Refining a nanobody against an Asgard Ssb-like OB fold protein

The surface this nanobody covers combines strand edges, neighbouring loops and a helix near the C-terminus, and it offers both hydrophobic side chains and exposed backbone. It belongs to an Ssb-like (single-stranded DNA binding) OB fold protein from the Asgard group.

Target sequence: MPTNICDIQPNTNVDIKARVLMMQPPRTVRSKQGSPLQVAEAILGDSTGRIPLTLWQKQIYLVKVGNVVEITSAYASSFQGITRITLGRTGRLKVIEDPEFPTLHDLLQEIREEDDD

Starting nanobody: QVQLQESGGGLVQAGGSLRLSCKASGIFFFDFFLTWYRQAPGKERELVALINFDPPIWTVDSVKGRFTISRDNVQNTVYLEMNNLKPEDTAVYYCNAINFVRFKKYWGQGTQVTVSS

Structure prediction before any mutation:
Amino acid sequence: MPTNICDIQPNTNVDIKARVLMMQPPRTVRSKQGSPLQVAEAILGDSTGRIPLTLWQKQIYLVKVGNVVEITSAYASSFQGITRITLGRTGRLKVIEDPEFPTLHDLLQEIREEDDD
Amino acid sequence: QVQLQESGGGLVQAGGSLRLSCKASGIFFFDFFLTWYRQAPGKERELVALINFDPPIWTVDSVKGRFTISRDNVQNTVYLEMNNLKPEDTAVYYCNAINFVRFKKYWGQGTQVTVSS
Repeated sequence: MPTNICDIQPNTNVDIKARVLMMQPPRTVRSKQGSPLQVAEAILGDSTGRIPLTLWQKQIYLVKVGNVVEITSAYASSFQGITRITLGRTGRLKVIEDPEFPTLHDLLQEIREEDDD
Repeated sequence: QVQLQESGGGLVQAGGSLRLSCKASGIFFFDFFLTWYRQAPGKERELVALINFDPPIWTVDSVKGRFTISRDNVQNTVYLEMNNLKPEDTAVYYCNAINFVRFKKYWGQGTQVTVSS
């Protein structure tokens, strides 16, 4: 059974079902050995919360904004109090159809408004 | 400070076309997820179209094939090309930006689109 995003614990492998809410454009970074790598962050959401997913290389092109995804064996980690996930070597991602999953509109409306000016 | 300025609205006959623009300032354009919403009289604001960083990724079914979202990263501008307009499209159209880092929403002032029979 998939874990609710709000319940994801760092330093565990998790199975989740979520909608892709947002994606940053791919960027080029360098590996420890100096090789170029493409990376992009996606923001996933369910009715309980949101979580960044880091996608590397070909993984970036597995999803689009609005897709519902099932991810198995994703690795959750924490940095400065922010939990995020990656597929790693064992994680798998599948785009699925789930007409009862919260819509993109519903999940985007849960993001708080703030007067930044 | 983040500022969004919509333009291009007006009065148009059914079957006509309009192009809306949203010029963003005070932002690093790649850090924001940009969308168009609309609000008809007596109705809640609804999502119309969204784009991540290149061609339209998603539009609501009622405007599919008629509306196209695009962006110009040099001019920090998002466009909504509206074709084959119908009286049901009459609404105030709002530009919205969501910050990837802070998960905060920002709204423009809106531009009125009125489609007559």

All structures here are computed, and each binding outcome is a judgement of a modelled interface, with nothing measured. Numbering runs sequentially along each chain and follows no antibody scheme. Replacements are always in the binder, and each variant is made from and compared with the incumbent, the best design so far.

What does N52L/Y106R do to the starting design? It is predicted to diminish binding. In the incumbent, N52 in CDR2 rests against target V65, while Y106 in CDR3 only grazes target E114. The variant cannot be placed reliably, so the contacts do not show whether the leucine or the new positive charge is responsible.

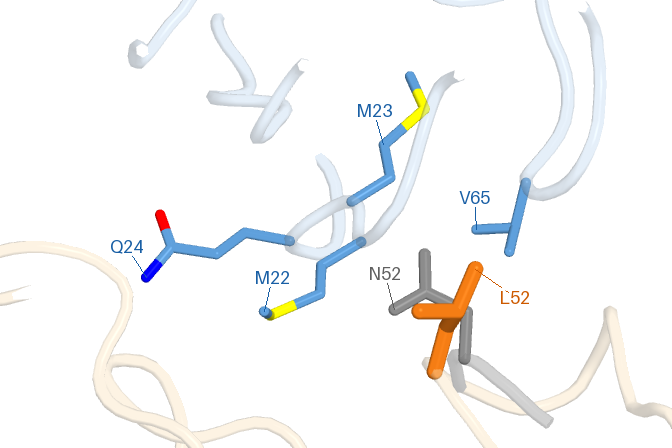
N52L near target M22, M23, Q24 and V65, with the old side chain gray, the new one orange and target residues blue. Each close-up shows one of several predicted models, with close polar atoms joined by dashes; the description keeps to bonds found in a majority of the models.

How does F33L/P56Q fare? Predicted affinity is higher, and this becomes the incumbent. In CDR1, L33 keeps the phenylalanine's contact with target M22 but trades V65 for L108. In CDR2, where proline made no lasting contact, Q56 lies against target K64 and hydrogen bonds to the V65 backbone. Either the hydrophobic fit or the added bond could explain the gain.

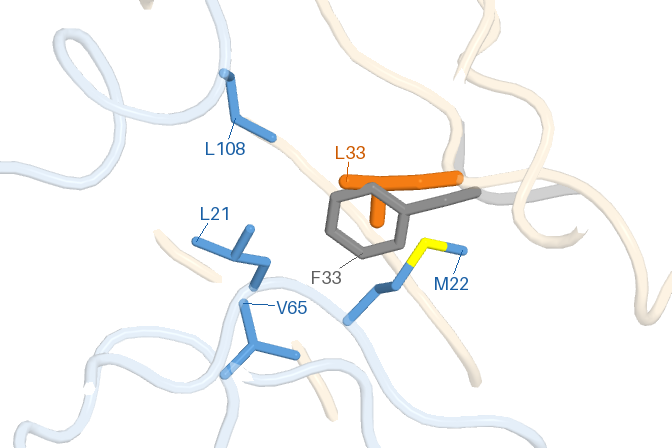
F33L with target L21, M22, V65 and L108.

What follows from L50F/Y106F? Predicted binding is much weaker. Beforehand, L50 in CDR2 touches target V65 and Y106 leans on target E114; afterwards, no dependable pose emerges. A ring may crowd position 50, but the loss of the tyrosine hydroxyl cannot be ruled out.

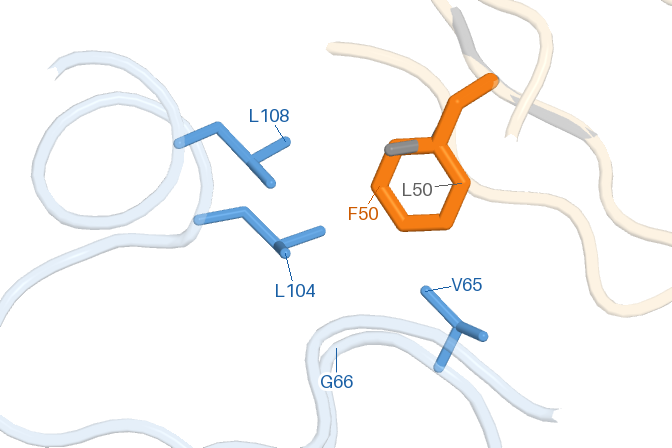
L50F laid onto the earlier design's pose, with target V65, G66, L104 and L108.

What happens when CDR2 takes N52S/F53P? The variant is expected to be a far stronger binder and takes over as incumbent. S52 keeps the asparagine's hydrogen bond to the target M23 backbone, and P53 only brushes the strand and loop that phenylalanine lay across. Binder D54 now packs against target M23 and pairs with it, backbone to backbone. The smaller side chains, one a rigid proline, may together let the loop settle along the strand edge.

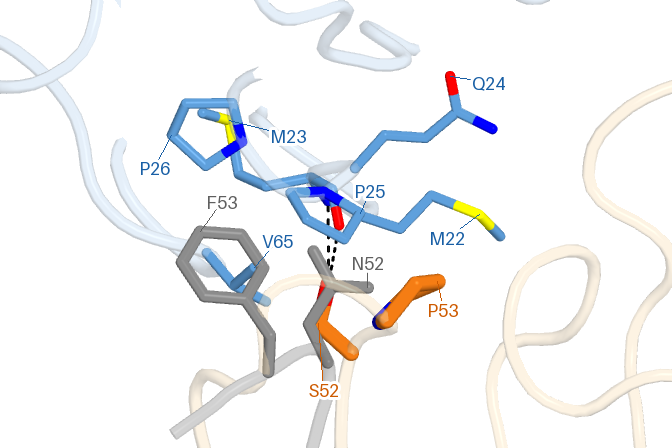
N52S and F53P beside target M22 through P26 and V65.

What is the effect of I98W in CDR3? It is predicted to boost binding and is carried forward. Isoleucine touched target L108 and I111, whereas tryptophan spans L21, M22 and L108. Its broad ring plausibly suits this hydrophobic patch by bridging strand and helix. The backbone of binder D31 also gains a hydrogen bond to target Q24, and binder F100 exchanges target M22 and Q24 for R50.

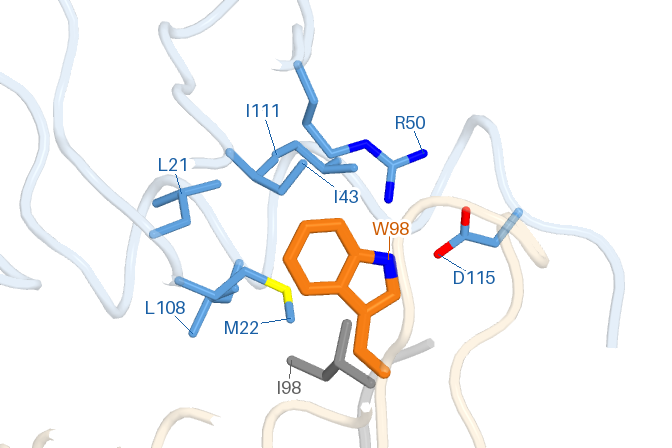
I98W among target L21, M22, I43, R50, L108 and I111.

How does D54A in CDR2 compare? Predicted affinity is lower. Alanine preserves the backbone pairing with target M23 but loses the aspartate's contact with Q24, and binder W98 slips off target L21 and M22. A side chain longer than a methyl group may help seat this loop.

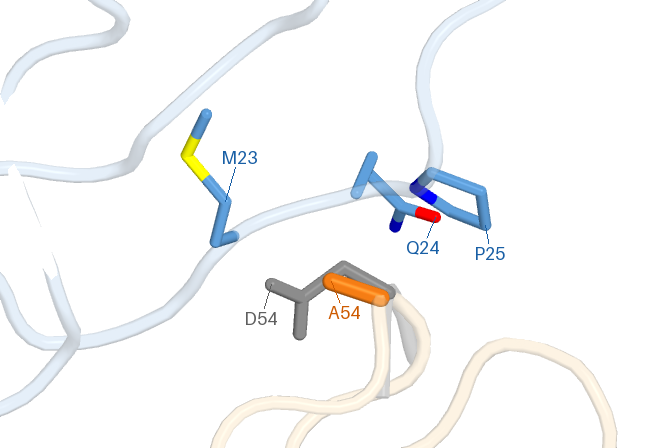
D54A beside target M23, Q24 and P25.

What comes of W58Y/K105D? Predicted binding is far weaker, and the model finds no convincing pose. In the incumbent, W58 in CDR2 sits on target L104, and K105 in CDR3 hydrogen bonds to the target L108 backbone. Aspartate cannot donate such a bond and might be repelled by the target's acidic tail, though this pair does not separate the two replacements.

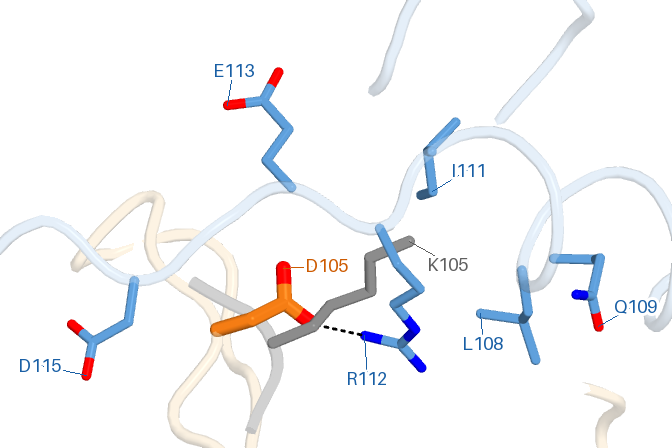
K105D with target L108, Q109, I111, R112, E113 and D115.

And W58Y/V101F? Predicted affinity is about the same, so the incumbent stays. Y58 still covers target L104, which suggests that either ring serves and points to K105D in the previous variant. In CDR3, F101 reaches target E41, I43 and P52, where valine had no regular partner, yet the pair brings no net gain.

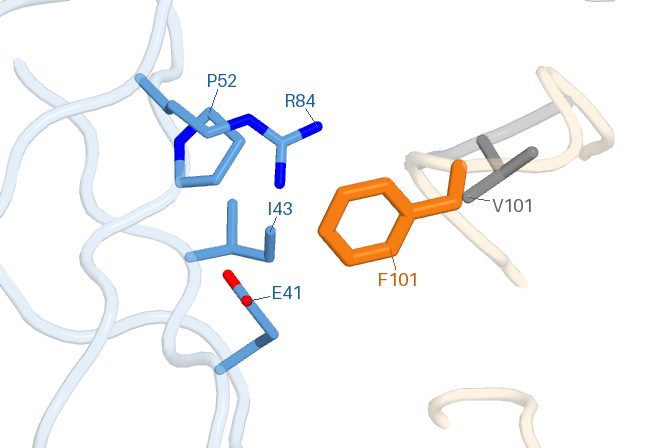
V101F with target E41, I43, P52 and R84.

Where does W98L/V101F lead? This variant is expected to be a weaker binder. L98 touches target I111 in place of the tryptophan's L21, M22 and L108, and this time F101 finds no stable partner. A new salt bridge from binder K104 to target D116 evidently does not compensate.

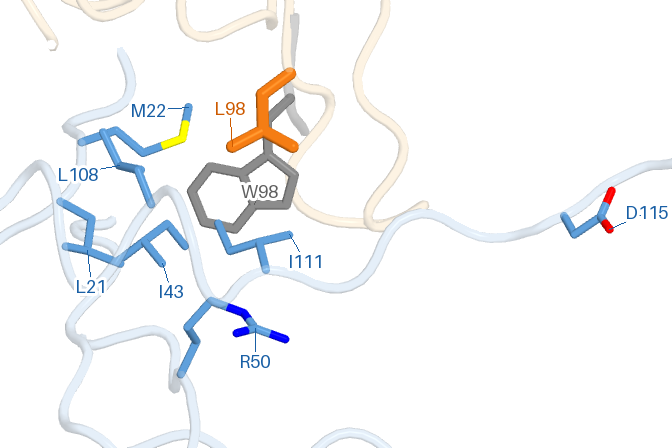
W98L with target L21, M22, I43, R50, L108 and I111.

What does L33N/W58Y do? It is predicted to diminish binding sharply. Y58 again stays on target L104. N33 keeps target M22 and hydrogen bonds to the L21 backbone, but gives up the leucine's contact with L108, while binder S52 loses its bond to target M23. A polar amide in this greasy site is the likelier culprit.

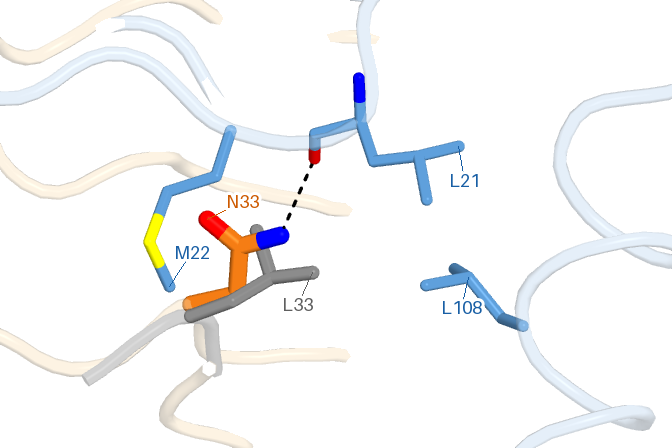
L33N with target L21, M22 and L108.

How does F32I/L50Y turn out? Predicted affinity is much lower. F32 in CDR1 only skimmed target M22, and isoleucine makes no steady contact. L50 lay lightly against target V65, L104 and L108, whereas tyrosine presses on H105 and L108 and hydrogen bonds to H105. The pose shifts and binder framework residue L47 leaves target L104 and H105, suggesting that the ring fits only by moving the nanobody.

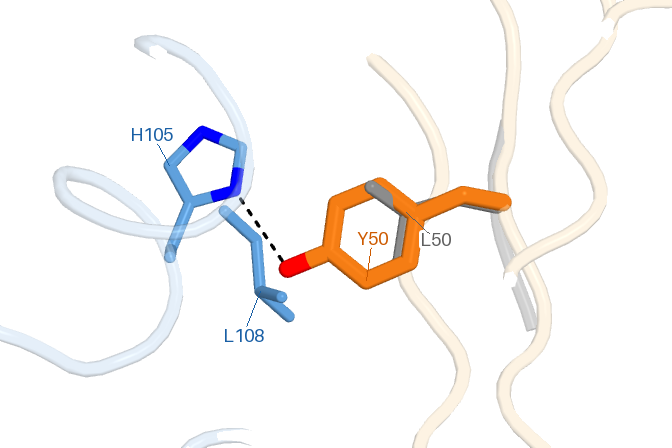
L50Y with target H105 and L108, the old binder laid onto the new pose.

What about L50Y/W98K? The result is expected to be a much weaker binder. Y50 again engages target H105 and L108, and the pose again shifts. K98 merely grazes the target helix, abandoning the tryptophan's hold on L21 and M22. Both bulk at 50 and a charge beside hydrophobic surface could contribute.

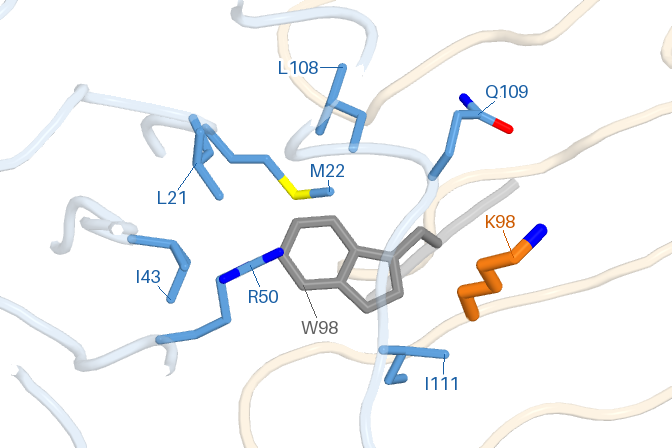
W98K with target L21, M22, I43, R50, L108, Q109 and I111.

What is the outcome of D31S/D54Y? Predicted binding is essentially unchanged, and the incumbent remains. In CDR1, S31 keeps the hydrogen bond to target Q24, which comes from the binder's backbone. Y54 retains the pairing with target M23 and, unlike alanine, the contact with Q24, while adding P26. Neither negative charge seems necessary.

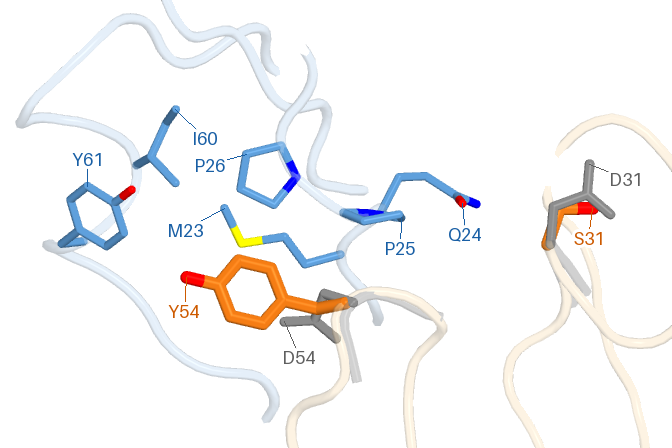
D31S and D54Y with target M23 through P26, I60 and Y61.

What does V101F do alone? Predicted affinity stays level, and the replacement is not kept. The ring settles against target I43, P52 and I82, none of which valine held, while binder D31 loses its bond to target Q24. Extra contact does not automatically make a better interface.

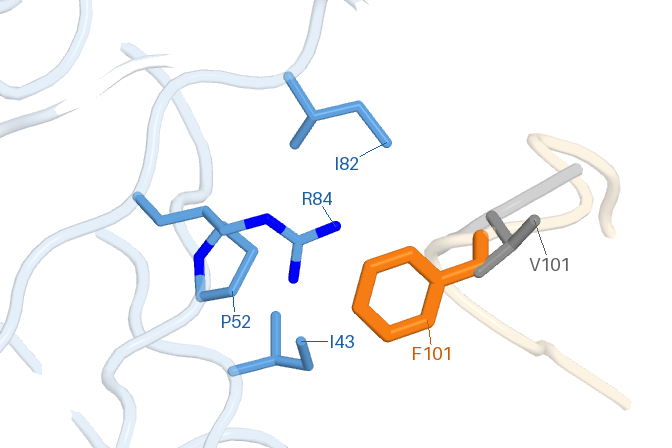
V101F with target I43, P52, I82 and R84.

And W98L alone? Predicted binding is weaker. Leucine once more reaches target I111 instead of L21, M22 and L108, and binder F100 moves from target R50 and P52 to M22. This isolates the cost of W98L and suggests that hydrophobicity without the tryptophan's reach is insufficient.

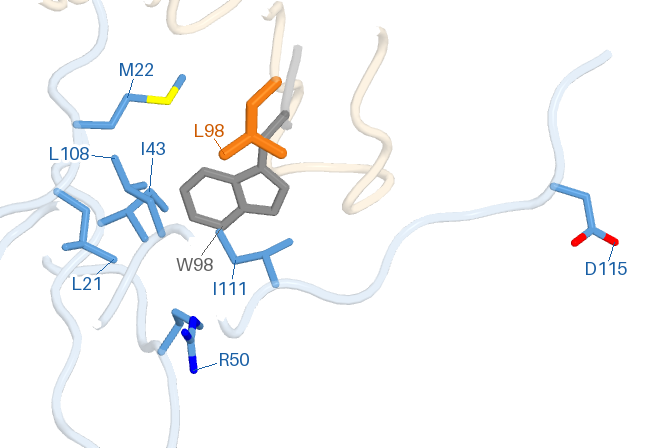
W98L on its own, with target L21, M22, I43, R50, L108 and I111.

How does CDR3 respond to W98Y/F103L? The pair is predicted to diminish binding greatly. Y98 keeps none of the tryptophan's contacts, and binder F100 moves onto target L21 and M22. F103 had no consistent partner, and leucine just brushes target E114. The smaller, hydroxyl-bearing ring at 98 looks the more probable cause, but it is not tested alone.

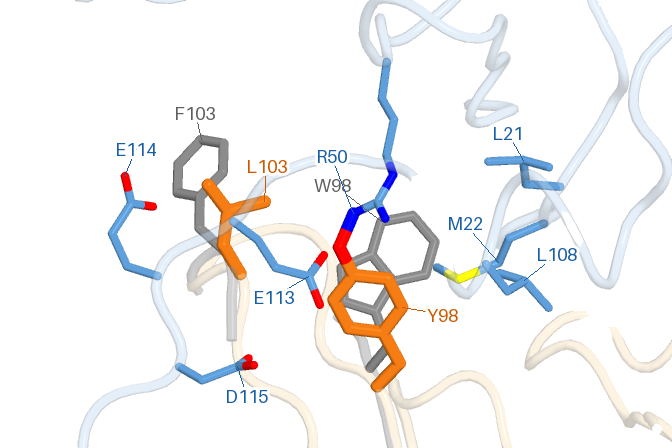
W98Y and F103L with target L21, M22, R50, L108 and E113 through D115.

What does L33N do by itself? Predicted affinity is far lower. As before, asparagine bonds to the target L21 backbone but lets go of L108, and binder S52 loses its bond to target M23. This replacement alone is enough for a large drop, probably because one hydrogen bond cannot repay burying an amide where leucine fitted.

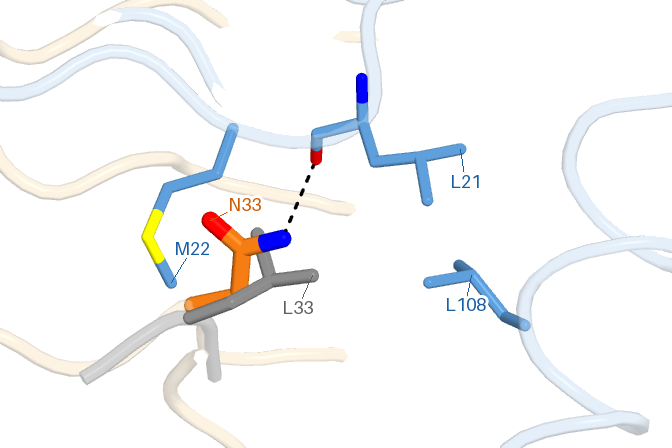
L33N on its own, with target L21, M22 and L108.

What changes with F32W? Predicted binding is much the same, so the incumbent stands. Both rings make only glancing contact with target M22, so the added bulk apparently has little to act on.

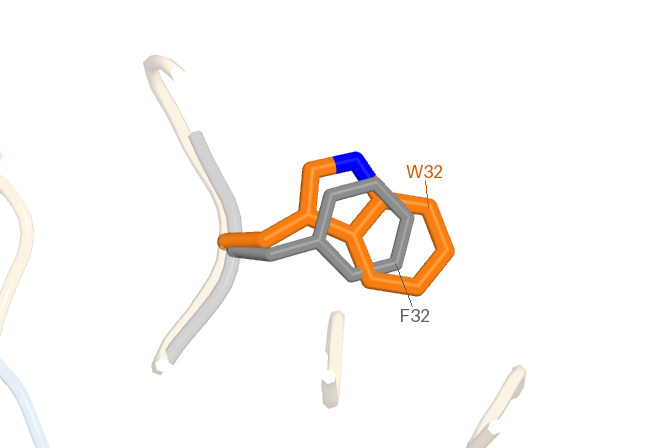
F32W, with no target residue close enough to be drawn.

The best design overall carries F33L/N52S/F53P/P56Q/I98W. It is expected to be a far stronger binder than the starting nanobody, and its interface is modelled with confidence.

Final nanobody: QVQLQESGGGLVQAGGSLRLSCKASGIFFFDFLLTWYRQAPGKERELVALISPDPQIWTVDSVKGRFTISRDNVQNTVYLEMNNLKPEDTAVYYCNAWNFVRFKKYWGQGTQVTVSS

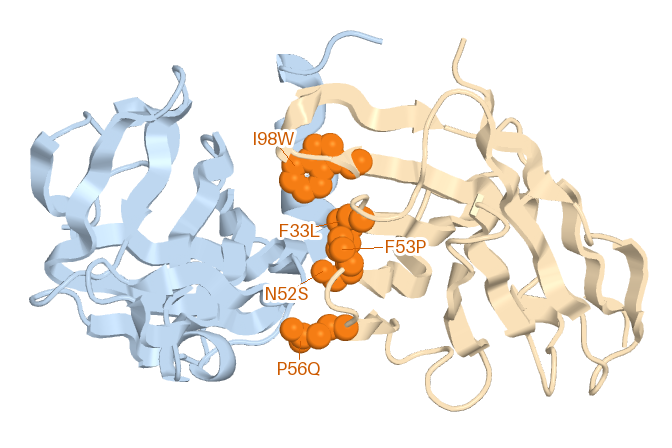
The whole final complex, with the target pale blue, the binder pale orange and side chains that differ from the start as orange spheres.

The predictions favor a binder that covers the hydrophobic patch at target L21, M22 and L108, with leucine at binder position 33 and tryptophan at 98. Along the target strand edge at M23, they favor the compact S52 and P53 together, followed by a residue at 54 that pairs through its backbone and reaches target Q24, as aspartate and tyrosine both do. Binder Q56 and K105 supply hydrogen bonds to the target backbone at V65 and L108. An aromatic at binder 58 joins framework Y37, R45 and L47 around target L104 and H105, and binder F100 covers target I43, R50 and P52.

The predictions disfavor asparagine at binder 33, leucine at 98 and alanine at 54. On evidence from paired replacements only, they also argue against rings at 50, lysine or tyrosine at 98 and aspartate at 105. Larger side chains at 32 and 101 bring no predicted benefit.